The target is an XRE family transcriptional regulator: MNNTVLEFEDQIGLKPTSACRLMGVAYSTYAQYRSGRRDLPLYHEHHMRALLLLAKGELRSLILEYVDDL

The starting antibody Fv, numbered sequentially along each chain: VH: QVQLQESGPGLVKPSQTLSLTCTVSGYSISRYYEYNWIRQHPGKGLEWIGYILPGGRTNYNPSLKSRVTISRDTSKNQFSLKLSSVTAADTAVYYCARDRWDSSYWGQGTLVTVSS VL: DVVMTQSPLSLPVTLGQPASISCRSSQSLLYNGVDWFLEWFQQRPGQSPRLLIYGASSRASGVPDRFSGSGSGTDFTLKISRVEAEDVGVYYCYQTLRYPPTFGQGTKLEIK

Predicted starting complex, target first:
Amino acid sequence: MNNTVLEFEDQIGLKPTSACRLMGVAYSTYAQYRSGRRDLPLYHEHHMRALLLLAKGELRSLILEYVDDL
Amino acid sequence: QVQLQESGPGLVKPSQTLSLTCTVSGYSISRYYEYNWIRQHPGKGLEWIGYILPGGRTNYNPSLKSRVTISRDTSKNQFSLKLSSVTAADTAVYYCARDRWDSSYWGQGTLVTVSS
Amino acid sequence: DVVMTQSPLSLPVTLGQPASISCRSSQSLLYNGVDWFLEWFQQRPGQSPRLLIYGASSRASGVPDRFSGSGSGTDFTLKISRVEAEDVGVYYCYQTLRYPPTFGQGTKLEIK
Repeated sequence: MNNTVLEFEDQIGLKPTSACRLMGVAYSTYAQYRSGRRDLPLYHEHHMRALLLLAKGELRSLILEYVDDL
Repeated sequence: QVQLQESGPGLVKPSQTLSLTCTVSGYSISRYYEYNWIRQHPGKGLEWIGYILPGGRTNYNPSLKSRVTISRDTSKNQFSLKLSSVTAADTAVYYCARDRWDSSYWGQGTLVTVSS
Repeated sequence: DVVMTQSPLSLPVTLGQPASISCRSSQSLLYNGVDWFLEWFQQRPGQSPRLLIYGASSRASGVPDRFSGSGSGTDFTLKISRVEAEDVGVYYCYQTLRYPPTFGQGTKLEIK
């Protein structure tokens, strides 16, 4: 299991199926990052870190735009 | 279990600086959440003061911005409020809170009275 | 600033009966077709506020399903389907779309 991906999900409070949408990553590929079967690219790690710097309203706006199954 | 606890002087004289600290236990303030200060005036409603984010970025209520500083000490897992040049209008219960898009958790609150 | 106006300000309710609290904002809270930036809080006597509803209609974790939120744009409603003794307190609506975030003036719910 990739700890960076798991910590991201725990911090933003999204299920993997929602988190992948927020990241703009197909679920099958996201699941490979999450399991550790595929190395998480640095670009995605930077994206996760940037999202974790947002005010709750900024994050909520992005979730609303990209995630429709909350 | 996460706890937020406000601490600081309950009595502050006019023109002085009100200084409060929120001590967080059970969760690192370096992890994601919005860390807010809110106050509740006696017999009145609630007023948002400002926040600090895990990266250190702050935002303040424009009505208070010239007098407010919110800061953090990650080594002590604390974030703090300073409100300068206080008057009796600043008498209120002060709360710290930890917010996310789907949750909000508040401390117990601490009464600060501004009086000569 | 966005002004949040609640009605009624005082709401006596018979135990076991429904209650309804209105909140109106001075500006639309719609963002991208939804009102995610409207929240409801409960403050029981002697306690700090507790989040009940976020996103106008979503219950926060641990909130009983007798609480529900609805509304759109500028008009929002909190409903309690069957008031219990523990529901006594002050209820606040809160908008977080425009800075500064602002609260309604509160509605005091009492058992008569």

All structures here are modeled, and every effect on binding is a prediction drawn from them, not a measurement.

Modeling suggests that, with heavy Pro54Ala, heavy Arg100Ala and light Ser58Thr, the binder loses much of its affinity. Arg100, in CDR-H3, hydrogen-bonds to the backbone of target Asp10 and Gln11 and rests against Ile12, whereas alanine only grazes target Lys56. The other two positions hardly engage the target. Heavy Arg31 also loses its salt bridge to target Glu7, so the grip on this helix may loosen, though no single substitution can be blamed.

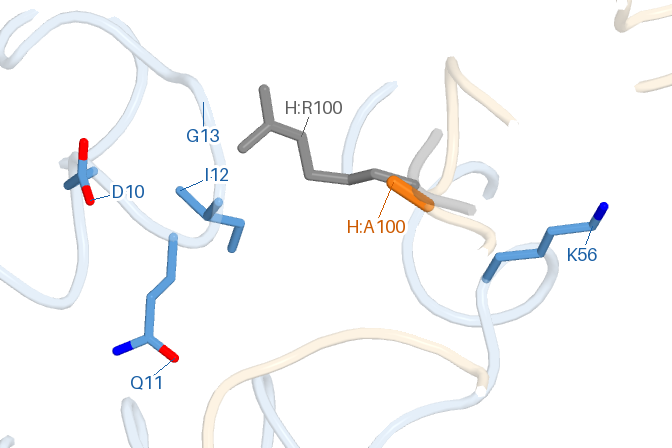
Heavy Arg100Ala near target Asp10, Gln11 and Ile12, with the old side chain gray, the new one orange and target residues blue. The close-ups each come from a single predicted structure, whose polar contacts are dashed; the discussion ignores those that don't recur across predictions.

If the binder acquires heavy Tyr27Phe, heavy Arg100Thr and light Tyr94Trp, the complex is expected to be far less stable. The original tyrosines just brush target Gln11 and Lys56, respectively, while Arg100 supplies backbone hydrogen bonds. The variant has no reliable modeled pose, so its contacts cannot explain the drop.

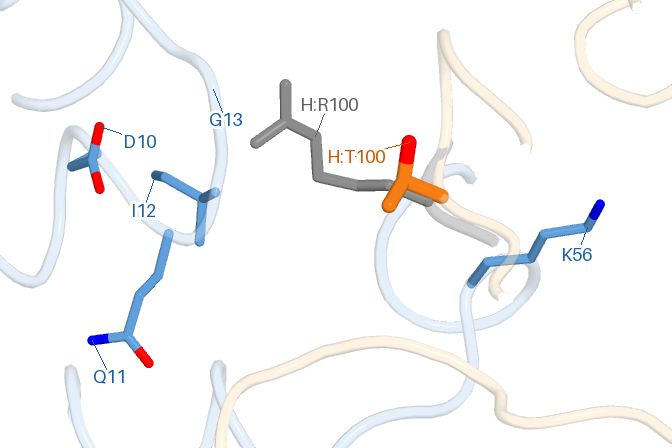
Heavy Arg100Thr near target Asp10, Gln11 and Ile12, with the variant overlaid on the earlier design's pose.

The light Tyr31Val mutant is predicted to bind less avidly than the best design so far, still the starting one. This CDR-L1 tyrosine lies against target Ser61, and valine makes no lasting contact. It is probably too short to reach.

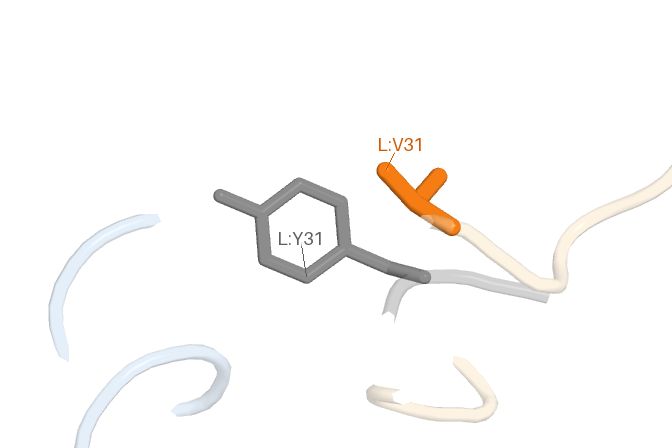
Light Tyr31Val, with the old binder overlaid on the new pose and no target residue close enough to draw.

Here's what heavy Tyr33Gly, Asp99Glu and Asp102Asn do in the model: they raise affinity. Glu99 keeps the aspartate's salt bridge to target Lys56, and its extra methylene may let it meet the lysine more comfortably. Position 33 has no stable contact either way, and position 102 gives up a faint one with target Gly13. Nearby, heavy Glu34 gains contact with target Ala55 as heavy Tyr51 loses it, and Arg100 leaves target Ile12. The contacts single out no cause, and all three substitutions carry forward.

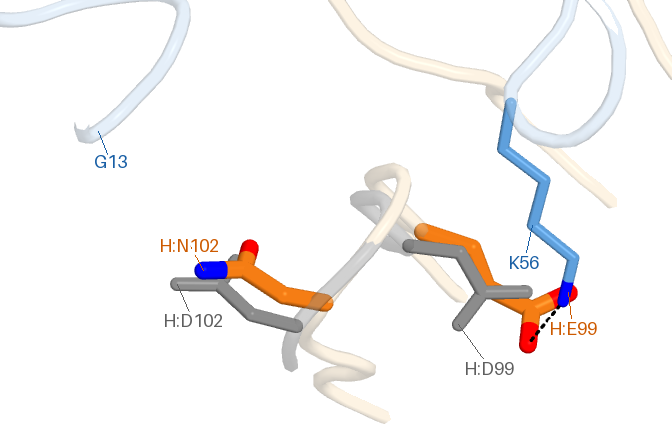
Heavy Asp99Glu and Asp102Asn with target Gly13 and Lys56.

Next comes heavy Leu53Ile, which is computed to bind far more weakly than the best design so far. The CDR-H2 leucine sits against target Ala55, and isoleucine loses that contact. The two are equally large and similarly hydrophobic, which points to shape: branching next to the backbone may fit this spot poorly.

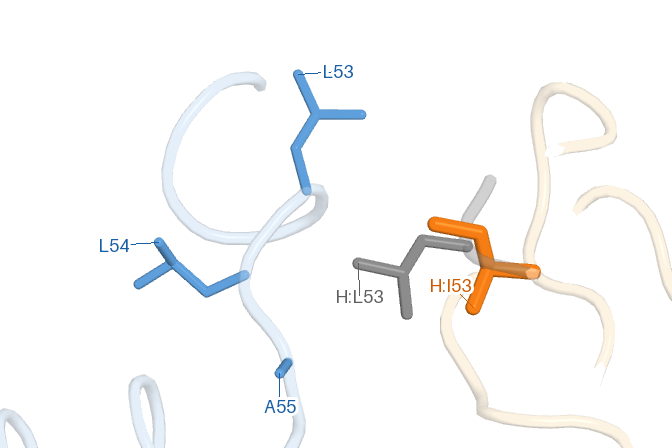
Heavy Leu53Ile beside target Leu53, Leu54 and Ala55.

With heavy Glu34Asp, heavy Leu53Val and light Gly55Gln, modeling suggests a large loss of affinity. Asp34 keeps the glutamate's hydrogen bond to the backbone of target Lys56, Val53 still meets target Ala55, and Gln55 only skims target Arg60 and Leu64. Heavy Trp101 loses touch with target Leu70, but other contacts form, leaving the size of the drop unexplained.

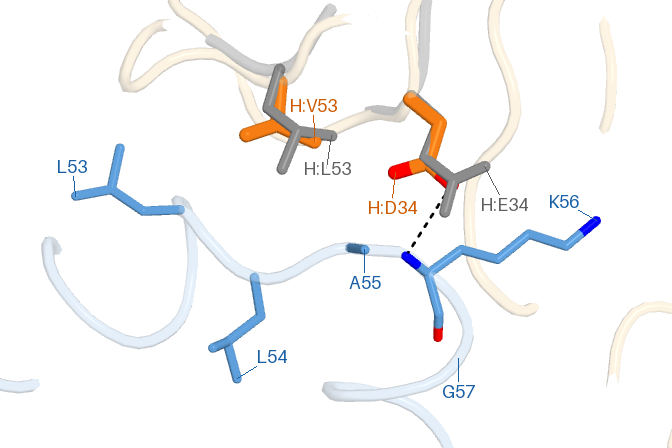
Heavy Glu34Asp and Leu53Val along target Leu53 through Gly57.

Assuming the binder acquires heavy Arg100Ala alone, the complex is predicted to be more stable, and the substitution is kept. By now the arginine offers only a hydrogen bond to the backbone of target Gln11, and alanine trades that for glancing contact with target Lys56 and Arg60. Removing a long, positive side chain near those basic residues may be worth more than the bond. The same substitution was part of an earlier setback, but with different companions and a more engaged arginine.

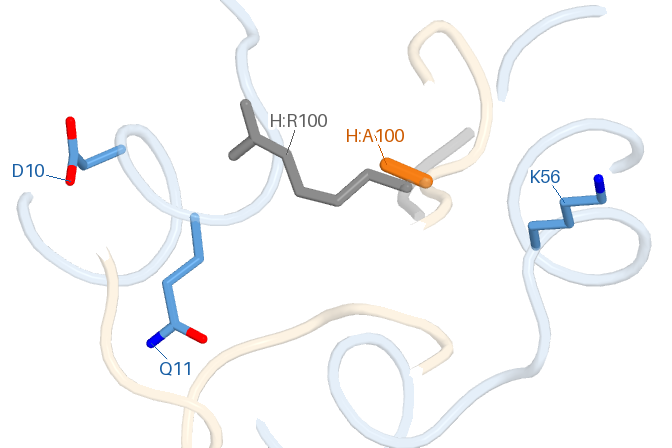
Heavy Arg100Ala with target Asp10, Gln11 and Lys56.

The mutant combining heavy Tyr32Phe, Glu99Asp and Trp101Val with light Ser58Asn is expected to bind far less avidly than the best design so far. Phe32 preserves the tyrosine's contacts, and light position 58 stays clear of the target. Asp99, however, loses the salt bridge to target Lys56. Val101 gives up the tryptophan's hydrogen bond to the backbone of target Ile12 and its packing against Leu14, Leu59, Arg60, Ile63 and Leu70. Uncovering that largely hydrophobic patch is a likely cost, though it is not tested alone.

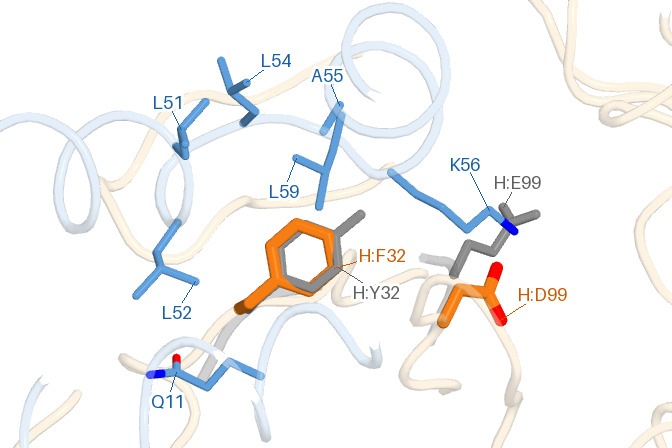
Heavy Tyr32Phe and Glu99Asp with target residues including Gln11, Leu52, Lys56 and Leu59.

Here's the predicted effect of heavy Arg31Leu and Leu53Val with light Phe37Ile and Tyr94Arg: affinity falls sharply. Leu31 still touches target Gln11 but cannot replace the arginine's salt bridges to Glu7 and Asp10. Ile37 loses the phenylalanine's contact with target Gly57, Val53 makes no lasting contact, and Arg94 puts a positive charge beside target Lys56. Poorer charge pairing and lost packing could both contribute.

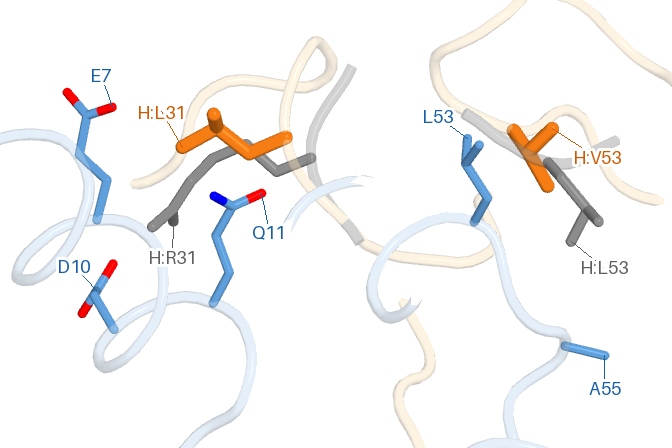
Heavy Arg31Leu and Leu53Val with target Glu7, Asp10, Gln11, Leu53 and Ala55.

Take heavy Pro54Ala with light Tyr31Gln, Trp36Asn and Ser58Thr. This variant is computed to bind more strongly than the best design so far, and all four substitutions are kept. Light Tyr31 has by now drifted out of contact, and the flexible, polar glutamine finds a hydrogen bond to target Ser61. Yet Asn36 gives up the tryptophan's backbone hydrogen bond to target Arg60 and its packing against Ser61, Leu64 and Glu65. Ala54 and Thr58 change little at the interface, so the contacts explain the gain only in part.

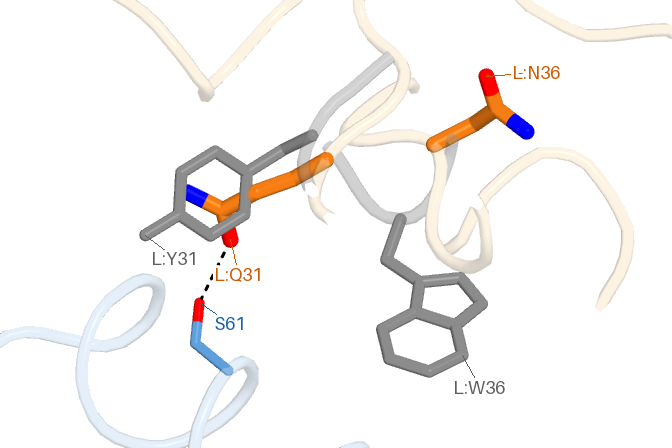
Light Trp36Asn and Tyr31Gln near target Ser61, with the old binder overlaid on the new pose.

Modeling suggests that heavy Arg31Asn, together with light Gly55Asn, Tyr94Arg and Tyr99Val, costs the binder affinity. Neutral Asn31 stays against target Gln11 but forfeits the salt bridges to Glu7 and Asp10, and Arg94 again approaches target Lys56. Light positions 55 and 99 have only marginal contacts to change, while light Asp35 and Tyr54 slip off target Arg60. Charge is again a plausible culprit, although the effects at heavy 31 and light 94 cannot be separated.

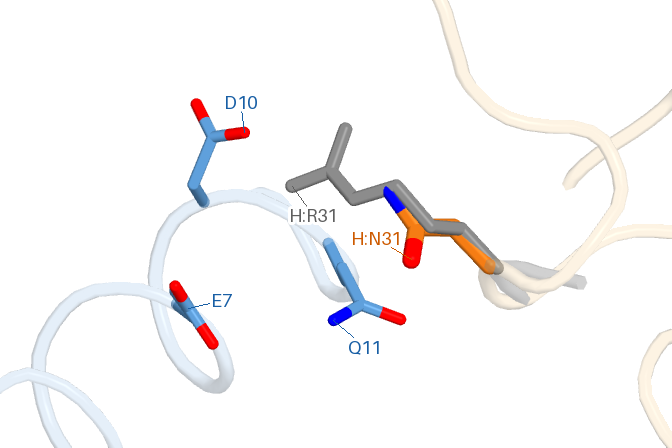
Heavy Arg31Asn with target Glu7, Asp10 and Gln11.

If the binder acquires light Tyr94Gln, the complex is predicted to be about as stable as before, and the tyrosine stays. Both side chains merely graze target Lys56, so this CDR-L3 position seems not to need a ring. Light Gln31 loses its hydrogen bond to target Ser61 and light Tyr54 its contact with Arg60, suggesting that neither is essential.

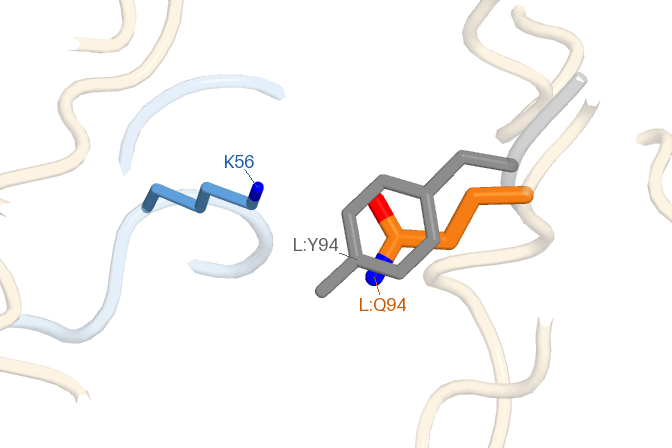
Light Tyr94Gln beside target Lys56.

The heavy Tyr32Arg, heavy Glu34Gly and light Asp35Lys mutant is expected to bind much less avidly than the best design so far. No dependable pose emerges, so only the old contacts offer clues. Tyr32 nestles against target Gln11, Leu52 and Leu59, Glu34 holds the backbone of target Lys56, and Asp35 forms a salt bridge with target Arg60. Every substitution makes the binder more positive, which probably suits this basic stretch poorly.

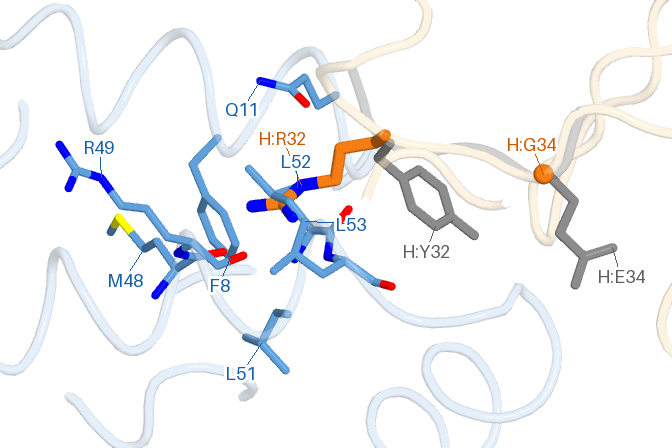
Heavy Tyr32Arg and Glu34Gly near target residues including Gln11 and Leu52, with the variant overlaid on the earlier design's pose.

Here's what light Tyr54Phe does in the model: it leaves affinity about unchanged, and it is not carried forward. Either ring lies against target Arg60, so the hydroxyl on this CDR-L2 residue appears to add little.

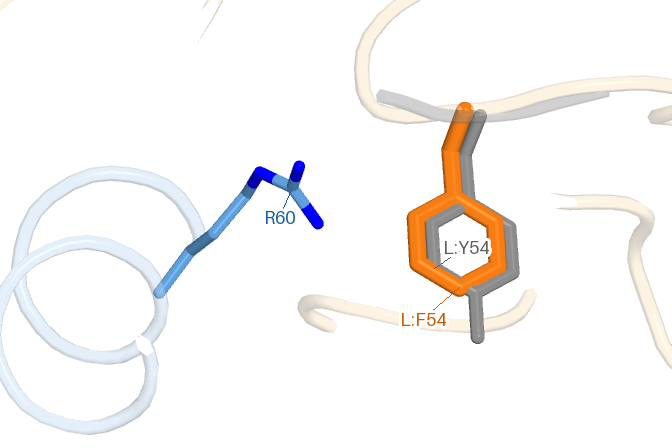
Light Tyr54Phe beside target Arg60.

Now consider heavy Glu34Ala, which is computed to bind far more weakly than the best design so far. The CDR-H1 glutamate fits against target Ala55 and Lys56 and hydrogen-bonds to the lysine's backbone. Alanine does none of this, and light Gln31 also loses its bond to target Ser61. As a lone substitution, this is good evidence that the glutamate matters, probably through both its reach and its carboxylate.

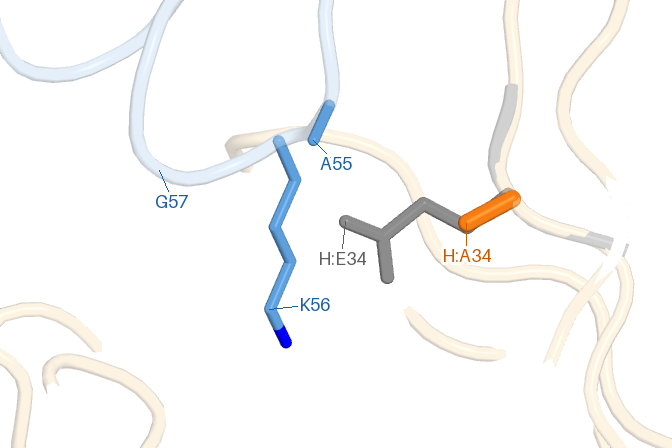
Heavy Glu34Ala with target Ala55, Lys56 and Gly57.

Modeling suggests that, with heavy Arg31Met, Tyr32Lys and Ala54Val plus light Phe37Trp, the binder loses much of its affinity. Methionine cannot form Arg31's salt bridges, lysine brings charge to Tyr32's place beside target Leu52 and Leu59, and tryptophan adds bulk where Phe37 meets target Gly57. Ala54 has little contact to lose. Without a trustworthy pose for the variant, these remain possible explanations only.

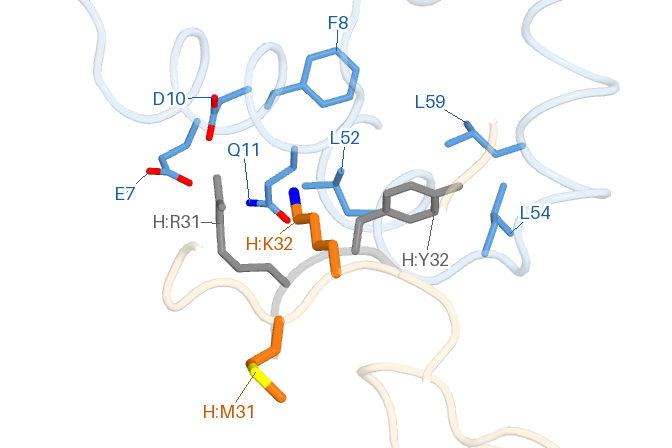
Heavy Tyr32Lys and Arg31Met near target residues including Glu7, Asp10, Leu52 and Leu59, with the variant overlaid on the earlier design's pose.

The best design overall carries heavy Tyr33Gly, Pro54Ala, Asp99Glu, Arg100Ala and Asp102Asn, with light Tyr31Gln, Trp36Asn and Ser58Thr. It is predicted to bind far better than the starting design, and its interface is modeled with confidence.

Its sequence: VH: QVQLQESGPGLVKPSQTLSLTCTVSGYSISRYGEYNWIRQHPGKGLEWIGYILAGGRTNYNPSLKSRVTISRDTSKNQFSLKLSSVTAADTAVYYCAREAWNSSYWGQGTLVTVSS VL: DVVMTQSPLSLPVTLGQPASISCRSSQSLLQNGVDNFLEWFQQRPGQSPRLLIYGASTRASGVPDRFSGSGSGTDFTLKISRVEAEDVGVYYCYQTLRYPPTFGQGTKLEIK

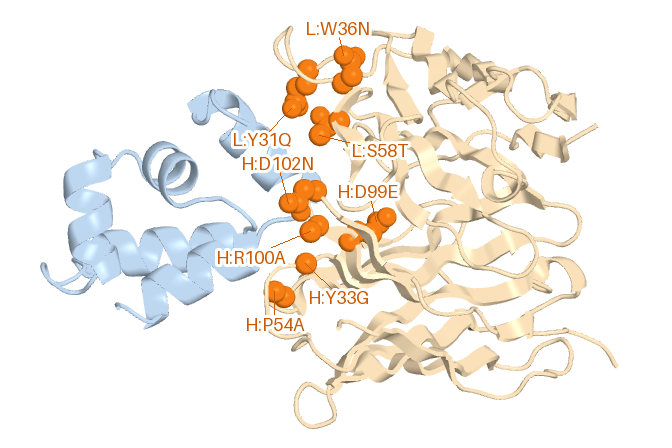
The whole final complex, with the target pale blue, the binder pale orange and side chains that differ from the start as orange spheres.

Against this target, the predictions favor matched charges around a hydrophobic center. Target Glu7 and Asp10 pair with arginine at heavy 31, and target Glu58 with arginine at heavy 57. The basic residues call for acids: heavy Glu99 and light Glu39 for target Lys56, and light Asp35 for target Arg60. Glutamate at heavy 34, holding the backbone of Lys56, has especially direct support.

For packing, the models favor tryptophan at heavy 101 across target Leu14, Leu59, Ile63 and Leu70, and an aromatic ring at heavy 32 against target Leu52 and Leu59. Leucine at heavy 53 covers target Ala55, and phenylalanine at light 37 covers Gly57. Once the neighboring substitutions are in place, alanine suits heavy 100 better than arginine. There is some freedom at the edges, where light 54 accepts phenylalanine and light 94 accepts glutamine.

The predictions argue against shortening heavy Glu34, putting a beta-branched residue at heavy 53, or using valine at light 31, where the best design has a glutamine that reaches target Ser61. On the less direct evidence of combined substitutions, they also disfavor shrinking heavy Trp101, neutralizing heavy Arg31 and adding positive charge near target Lys56 or Arg60.